# Fitting an antibody to the helical face of a STAS domain

This site on a STAS domain protein from Colwellia poses a mixed chemical problem. Its helices expose aliphatic and aromatic side chains, while the neighboring loops carry arginine, histidine and lysine. A binder has to cover the greasy surface while accommodating polar groups that are costly to remove from water.

Target sequence: MSKANIVLNHGTLTVSGQLSRHSVAHIKNSEYVNWFAHGAINVDLSDVSKVDTAGLAWLFYLLEQAAHHSCQLSFSNIPEKLTKLITLSGVDGLLPITCD

Starting antibody Fv: VH: QITLKESGPTLVKPTQTLTLTCTFSGFSLSTFETGVSWIRQPPGKALEWLALILIGNIYFNNPSLKSRLTVTKDTSKNQVVLTMTNMDPVDTATYYCARNDWREYFDYWGQGTLVTVSS VL: DIQMTQSPSSLSTSVGDRVTITCRASQGIEEYLAWYQQKPGKAPKLLIYEASTLQSGVASRFSGSGSGTDFTFTISSLQPEDVATYFCQQTEYLPLTFGQGTKLEIK

All structures and outcomes here were predicted by computation, and none was measured. Antibody residues carry H: or L: for the heavy or light chain, target residues have no prefix, and numbering is sequential along each chain. Each design was compared with the current lead, initially the starting Fv.

## CDR-H1 and CDR-H2 against the helices

The first design changed H:Phe60 to Tyr in CDR-H2, where the phenyl ring lay against Thr53, Leu85, Leu88 and Ser89. The predicted effect on binding was detrimental. The variant could not be placed reliably, so its contacts were unknown, but a hydroxyl may have been hard to accommodate beside the leucines.

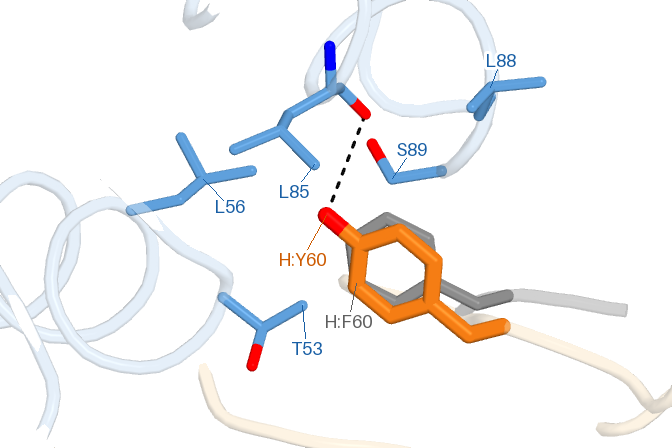
H:Phe60 to Tyr near Thr53, Leu85, Leu88 and Ser89, with the old side chain gray, the new one orange and target residues blue. Throughout, dashed lines are the polar contacts of just the one model drawn; only those that persist from model to model count as bonds in the text.

Next came H:Ile58 to Trp. This CDR-H2 isoleucine sat in a hydrophobic patch formed by the target's Leu56, Ala57, Phe60 and Val91. By the prediction, this was probably a worse binder. No dependable structure emerged, though the indole may simply have been too bulky.

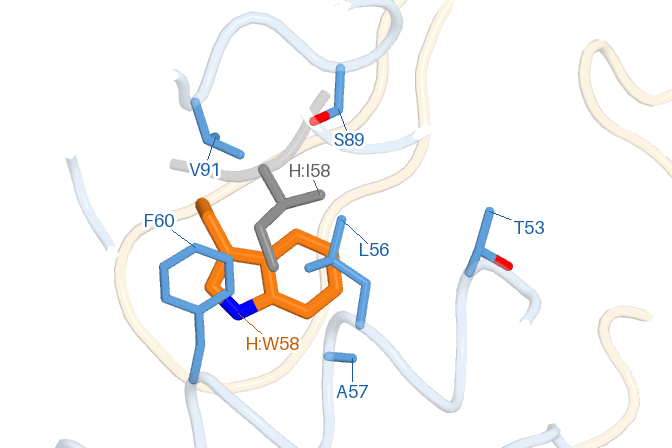
H:Ile58 to Trp beside target Leu56, Ala57, Phe60 and Val91.

In CDR-H1, H:Phe32 to Ile replaced a ring that touched Val24, Ala25, Ala57, Trp58 and Tyr61. With isoleucine present, modelled binding appeared diminished. The geometry was uncertain, but the result suggested that hydrophobicity alone could not replace a flat ring beside the target's aromatics.

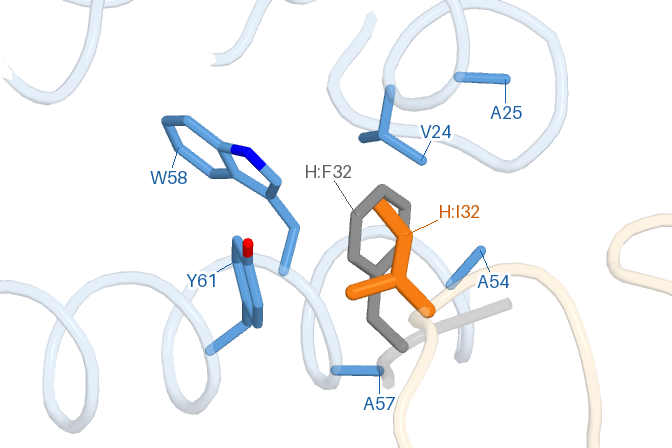
H:Phe32 to Ile among Val24, Ala25, Ala57, Trp58 and Tyr61.

## CDR-H3 beside Arg21 and Thr53

H:Glu104 to Asn altered a CDR-H3 residue that formed a salt bridge with Arg21 and both touched and hydrogen-bonded to Thr53. Following this substitution, the complex was predicted to be more stable, and the design became the current lead.

Asparagine kept the Thr53 hydrogen bond and gave up the salt bridge. Nearby, H:Trp102 gained contact with Ala54, and H:Arg103 gained a backbone hydrogen bond to Arg21. The shorter, neutral side chain may have let the loop settle more favorably, outweighing the lost ion pair.

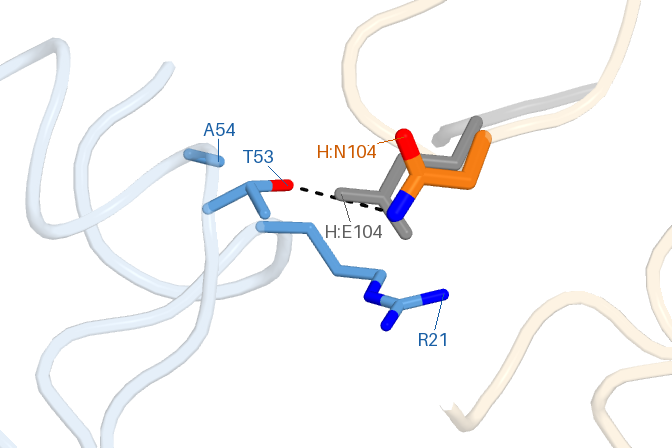
H:Glu104 to Asn with Arg21, Thr53 and Ala54.

## The hydrophobic face and its rim

On that background, H:Ile58 to Ala trimmed the side chain that met Leu56, Ala57, Phe60 and Val91. The computed effect on binding was unfavorable. The model settled on no clear arrangement, but a methyl group would presumably leave the patch underfilled.

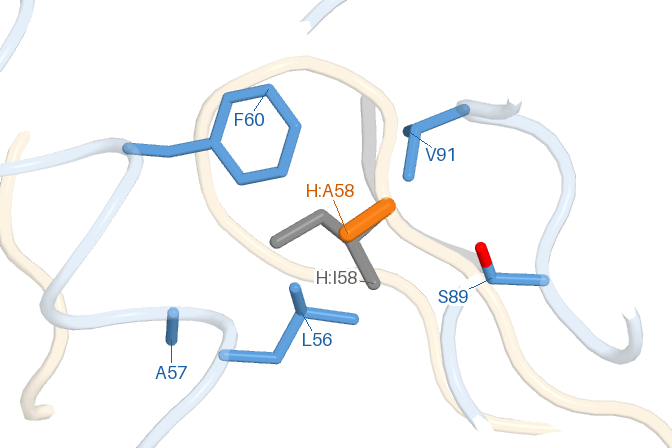
H:Ile58 to Ala facing target Leu56, Ala57, Phe60 and Val91.

H:Ile58 to Asn offered the same nonpolar neighbors an amide of roughly isoleucine's size. This was predicted to be a far worse binder. Its placement was unresolved, and a likely cost was stripping water from the amide without supplying hydrogen-bond partners.

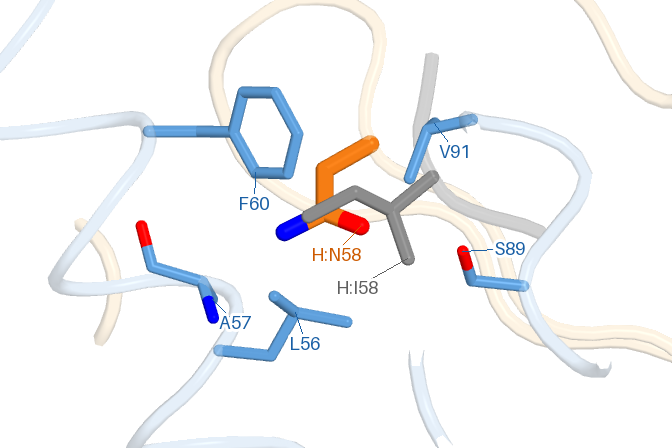
H:Ile58 to Asn near target Leu56, Ala57, Phe60 and Val91.

H:Tyr59 to Phe removed the hydroxyl from a CDR-H2 residue that only grazed Leu88, Ser89 and Gly90. In its presence, predicted binding appeared essentially unaffected, and tyrosine stayed. Phenylalanine rested against Gly90 and made a backbone-to-backbone hydrogen bond with Ser89, suggesting that the hydroxyl had contributed little.

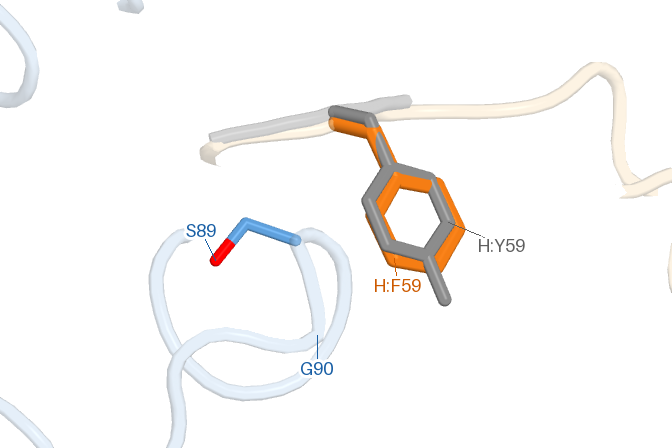
H:Tyr59 to Phe alongside Ser89 and Gly90.

H:Ile58 to Met put an unbranched chain where isoleucine contacted Leu56, Ala57, Phe60 and Val91. After this change, the modelled complex was far less stable, with no trustworthy geometry. Since methionine is also hydrophobic, its greater length and flexibility were plausible causes.

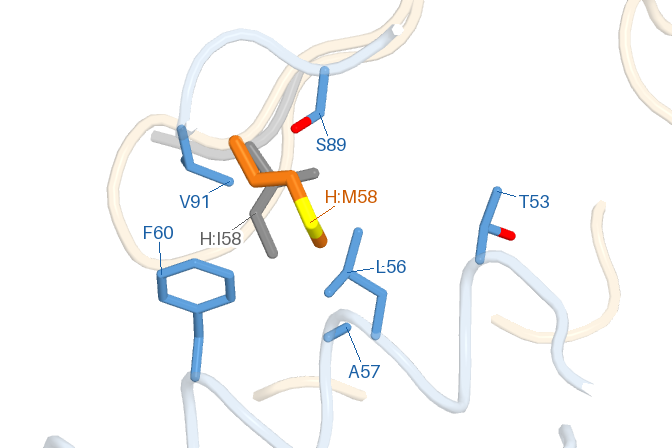
H:Ile58 to Met with target Leu56, Ala57, Phe60 and Val91.

H:Phe32 to Asp exchanged the ring lying among Val24, Ala25, Ala57, Trp58 and Tyr61 for a carboxylate. The effect on predicted binding was strongly detrimental. New contacts could not be assigned, but losing the ring and bringing charge into nonpolar surroundings probably both hurt.

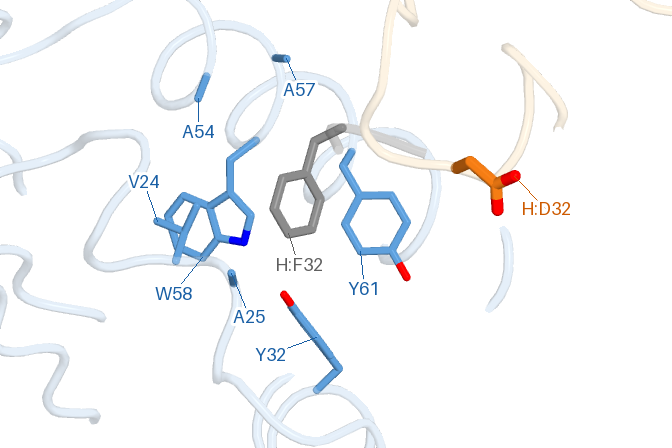
H:Phe32 to Asp, overlaid on the earlier design's pose, near Val24, Ala25, Ala57, Trp58 and Tyr61.

## CDR-L3 at the basic loops

L:Glu92 to Gly removed the side chain that formed salt bridges with Arg21 and Lys50. The prediction marked this as probably a neutral change, and glutamate was retained. Glycine only brushed Arg21. Exposed salt bridges often gain little over hydration of the separate charges, which may explain the tolerance.

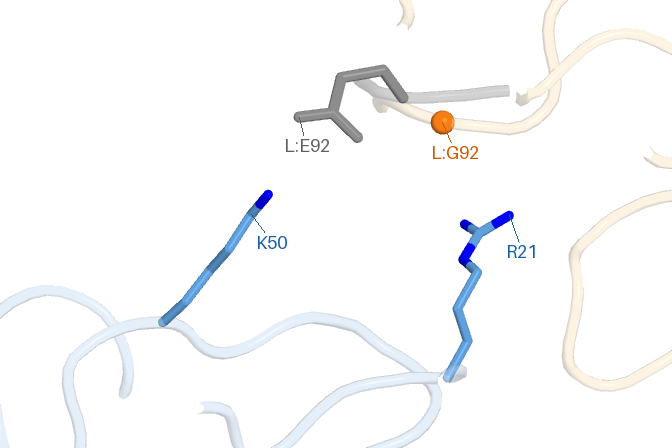
L:Glu92 to Gly with Arg21 and Lys50.

## Around the target's aromatic residues

H:Ile58 to Leu moved the branch point of the side chain touching Leu56, Ala57, Phe60 and Val91. With leucine in place, computed binding appeared about the same, so the current lead stood.

Leucine reached the same residues, although H:Phe32 and H:Trp102 lost contact with Ala25, and L:Tyr32 lost its hydrogen bond to His22. Taken with the other substitutions here, this pointed to a preference for a branched aliphatic side chain of isoleucine's size.

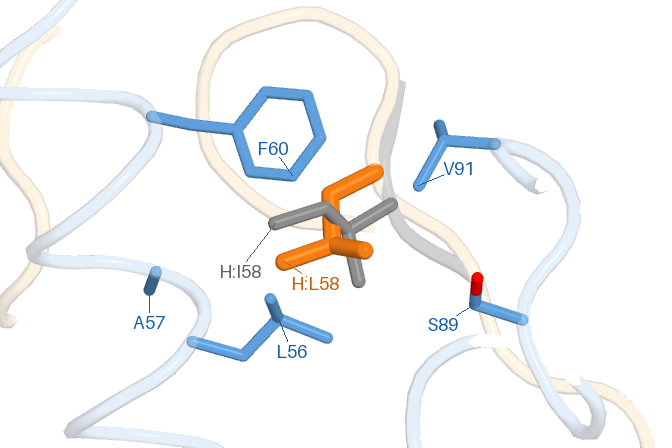
H:Ile58 to Leu against target Leu56, Ala57, Phe60 and Val91.

H:Gly56 to Leu added a side chain where CDR-H2 had only skimmed Glu64 and Val91. Following the substitution, the complex was predicted to be less stable. Leucine contacted the target's Phe60 and Glu64, but H:Ile55 lost Ala57 and Glu64, and H:Ile58 lost Leu56. The added bulk seemed to gain its contacts at its neighbors' expense.

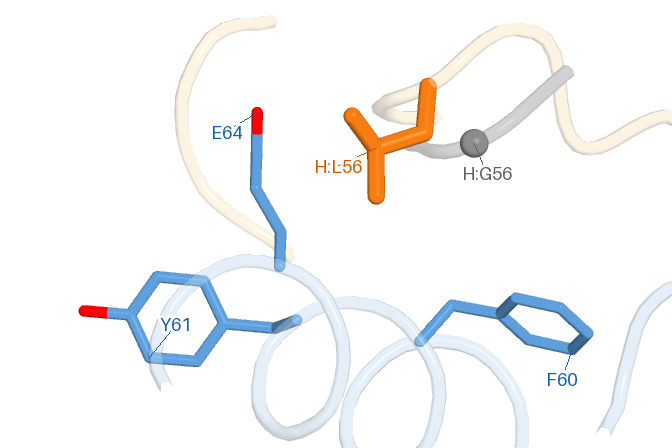
H:Gly56 to Leu near target Phe60, Tyr61 and Glu64.

H:Phe32 to Ser placed a small polar residue where the ring had spanned Val24, Ala25, Ala57, Trp58 and Tyr61. The modelled effect on binding was severely unfavorable. No reliable complex was obtained, and serine was presumably too short and too polar to cover this surface.

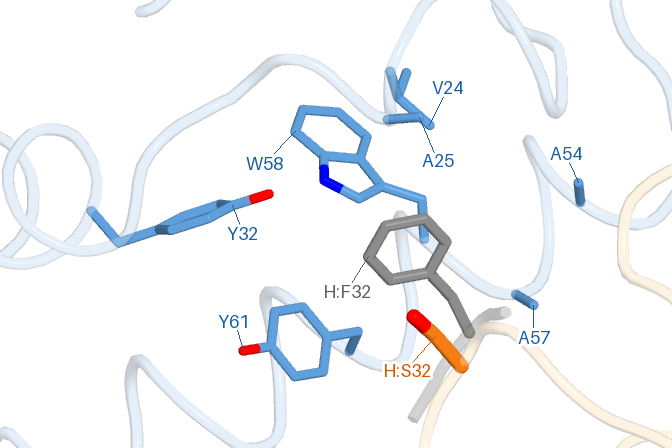
H:Phe32 to Ser beside Val24, Ala25, Ala57, Trp58 and Tyr61.

## CDR-H3 between Arg21 and Ala54

H:Trp102 to Tyr changed the aromatic residue that leaned on Arg21, His22, Ala25 and Ala54. The result was predicted to be a far better binder and became the current lead, with H:Asn104 carried along.

Tyrosine kept the contacts with Arg21, Ala25 and Ala54 but not His22, while H:Ile55 gained contact with the target's Phe60. A smaller ring may have let the heavy chain seat better, although these modest shifts did not fully explain so large a gain.

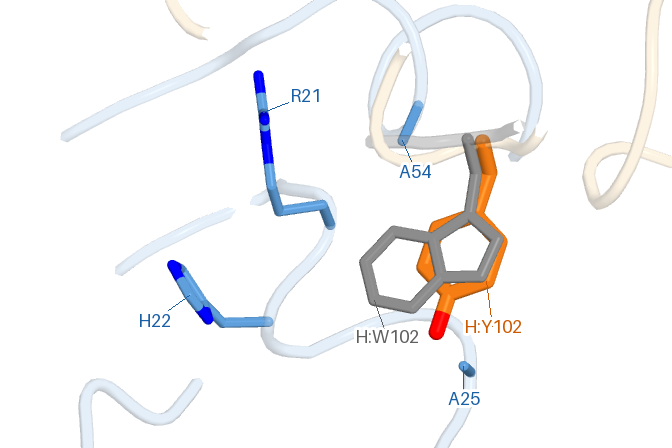
H:Trp102 to Tyr with Arg21, His22, Ala25 and Ala54.

## From Tyr61 across to Ser89

H:Ile55 to Ser shortened a CDR-H2 side chain that lay across Ala57, Phe60, Tyr61 and Glu64. In the presence of serine, predicted binding appeared greatly diminished. Serine made no persistent contact with the target. H:Tyr59 gained contact with Gly90 and H:Phe60 with Leu56, but these apparently could not replace the lost hydrophobic cover.

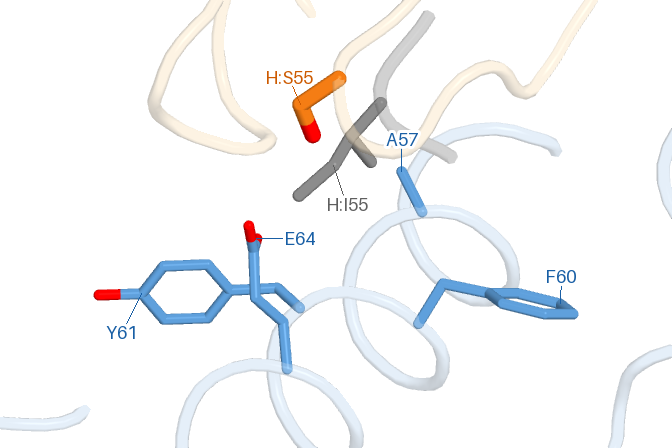
H:Ile55 to Ser facing target Ala57, Phe60, Tyr61 and Glu64.

H:Phe32 to Asn substituted an amide for the ring contacting Val24, Ala25, Ala57, Trp58 and Tyr61. Afterward, the computed complex was far less stable. Asparagine still touched Ala57, Trp58 and Tyr61 but no longer reached Val24 or Ala25. As with the other replacements here, the likely explanation was that a large, flat, nonpolar group bridged these helical segments best.

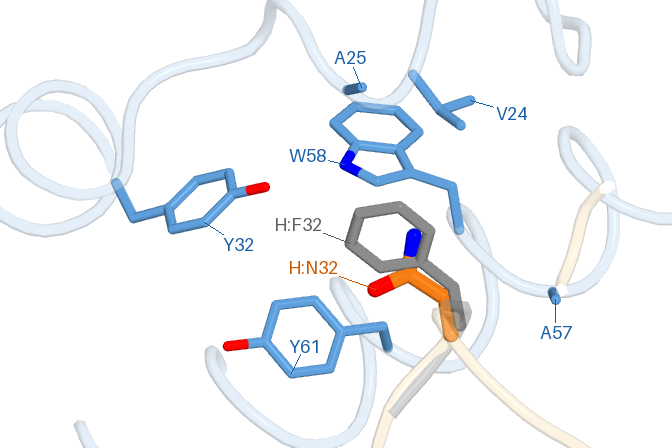
H:Phe32 to Asn among Val24, Ala25, Ala57, Trp58 and Tyr61.

H:Tyr59 to Lys changed a residue whose contact in the current lead was a backbone-to-backbone hydrogen bond with Ser89. The predicted effect on binding was favorable, and the substitution was kept. Lysine preserved that bond, while H:Ile58 lost contact with Val91. The contacts did not explain the improvement.

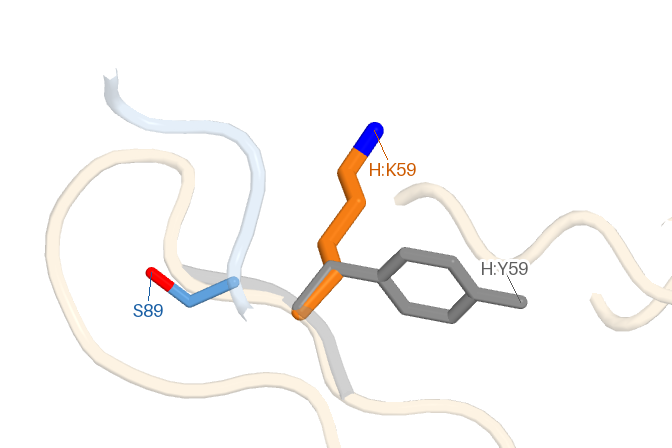
H:Tyr59 to Lys next to Ser89.

## The whole interface

The best design combined H:Glu104 to Asn, H:Trp102 to Tyr and H:Tyr59 to Lys. It ranked far above the start in predicted binding, and its interface was modelled with confidence.

Final sequence: VH: QITLKESGPTLVKPTQTLTLTCTFSGFSLSTFETGVSWIRQPPGKALEWLALILIGNIKFNNPSLKSRLTVTKDTSKNQVVLTMTNMDPVDTATYYCARNDYRNYFDYWGQGTLVTVSS VL: DIQMTQSPSSLSTSVGDRVTITCRASQGIEEYLAWYQQKPGKAPKLLIYEASTLQSGVASRFSGSGSGTDFTFTISSLQPEDVATYFCQQTEYLPLTFGQGTKLEIK

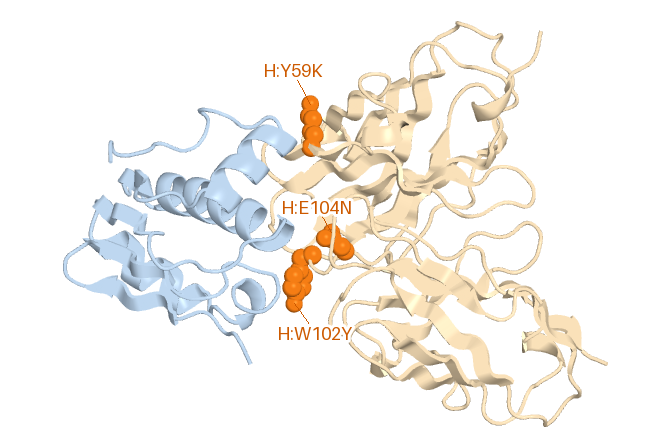
The final complex, with the target pale blue, the binder pale orange and side chains that differ from the start as orange spheres.

Against the helices, the predictions favored closely fitted nonpolar side chains: phenylalanine at H:32 and H:60, isoleucine at H:55, and isoleucine or leucine at H:58. Glycine was preferred to leucine at H:56. At H:59, where the final contact ran through the backbone, lysine did best.

Around Arg21 and Thr53, they favored the smaller aromatic tyrosine at H:102 and a neutral hydrogen-bonding asparagine at H:104. H:Arg103, L:Tyr32 and L:Thr91 also engaged Arg21, and L:Leu94 touched Thr53, but these positions were not varied. Salt bridges seemed to matter less than fit, since those of L:Glu92 were dispensable.

The predictions argued against polar replacements at H:32, H:55 and H:58, and against an added hydroxyl at H:60. They also disfavored hydrophobic residues of a different shape, such as isoleucine at H:32 or alanine, methionine and tryptophan at H:58.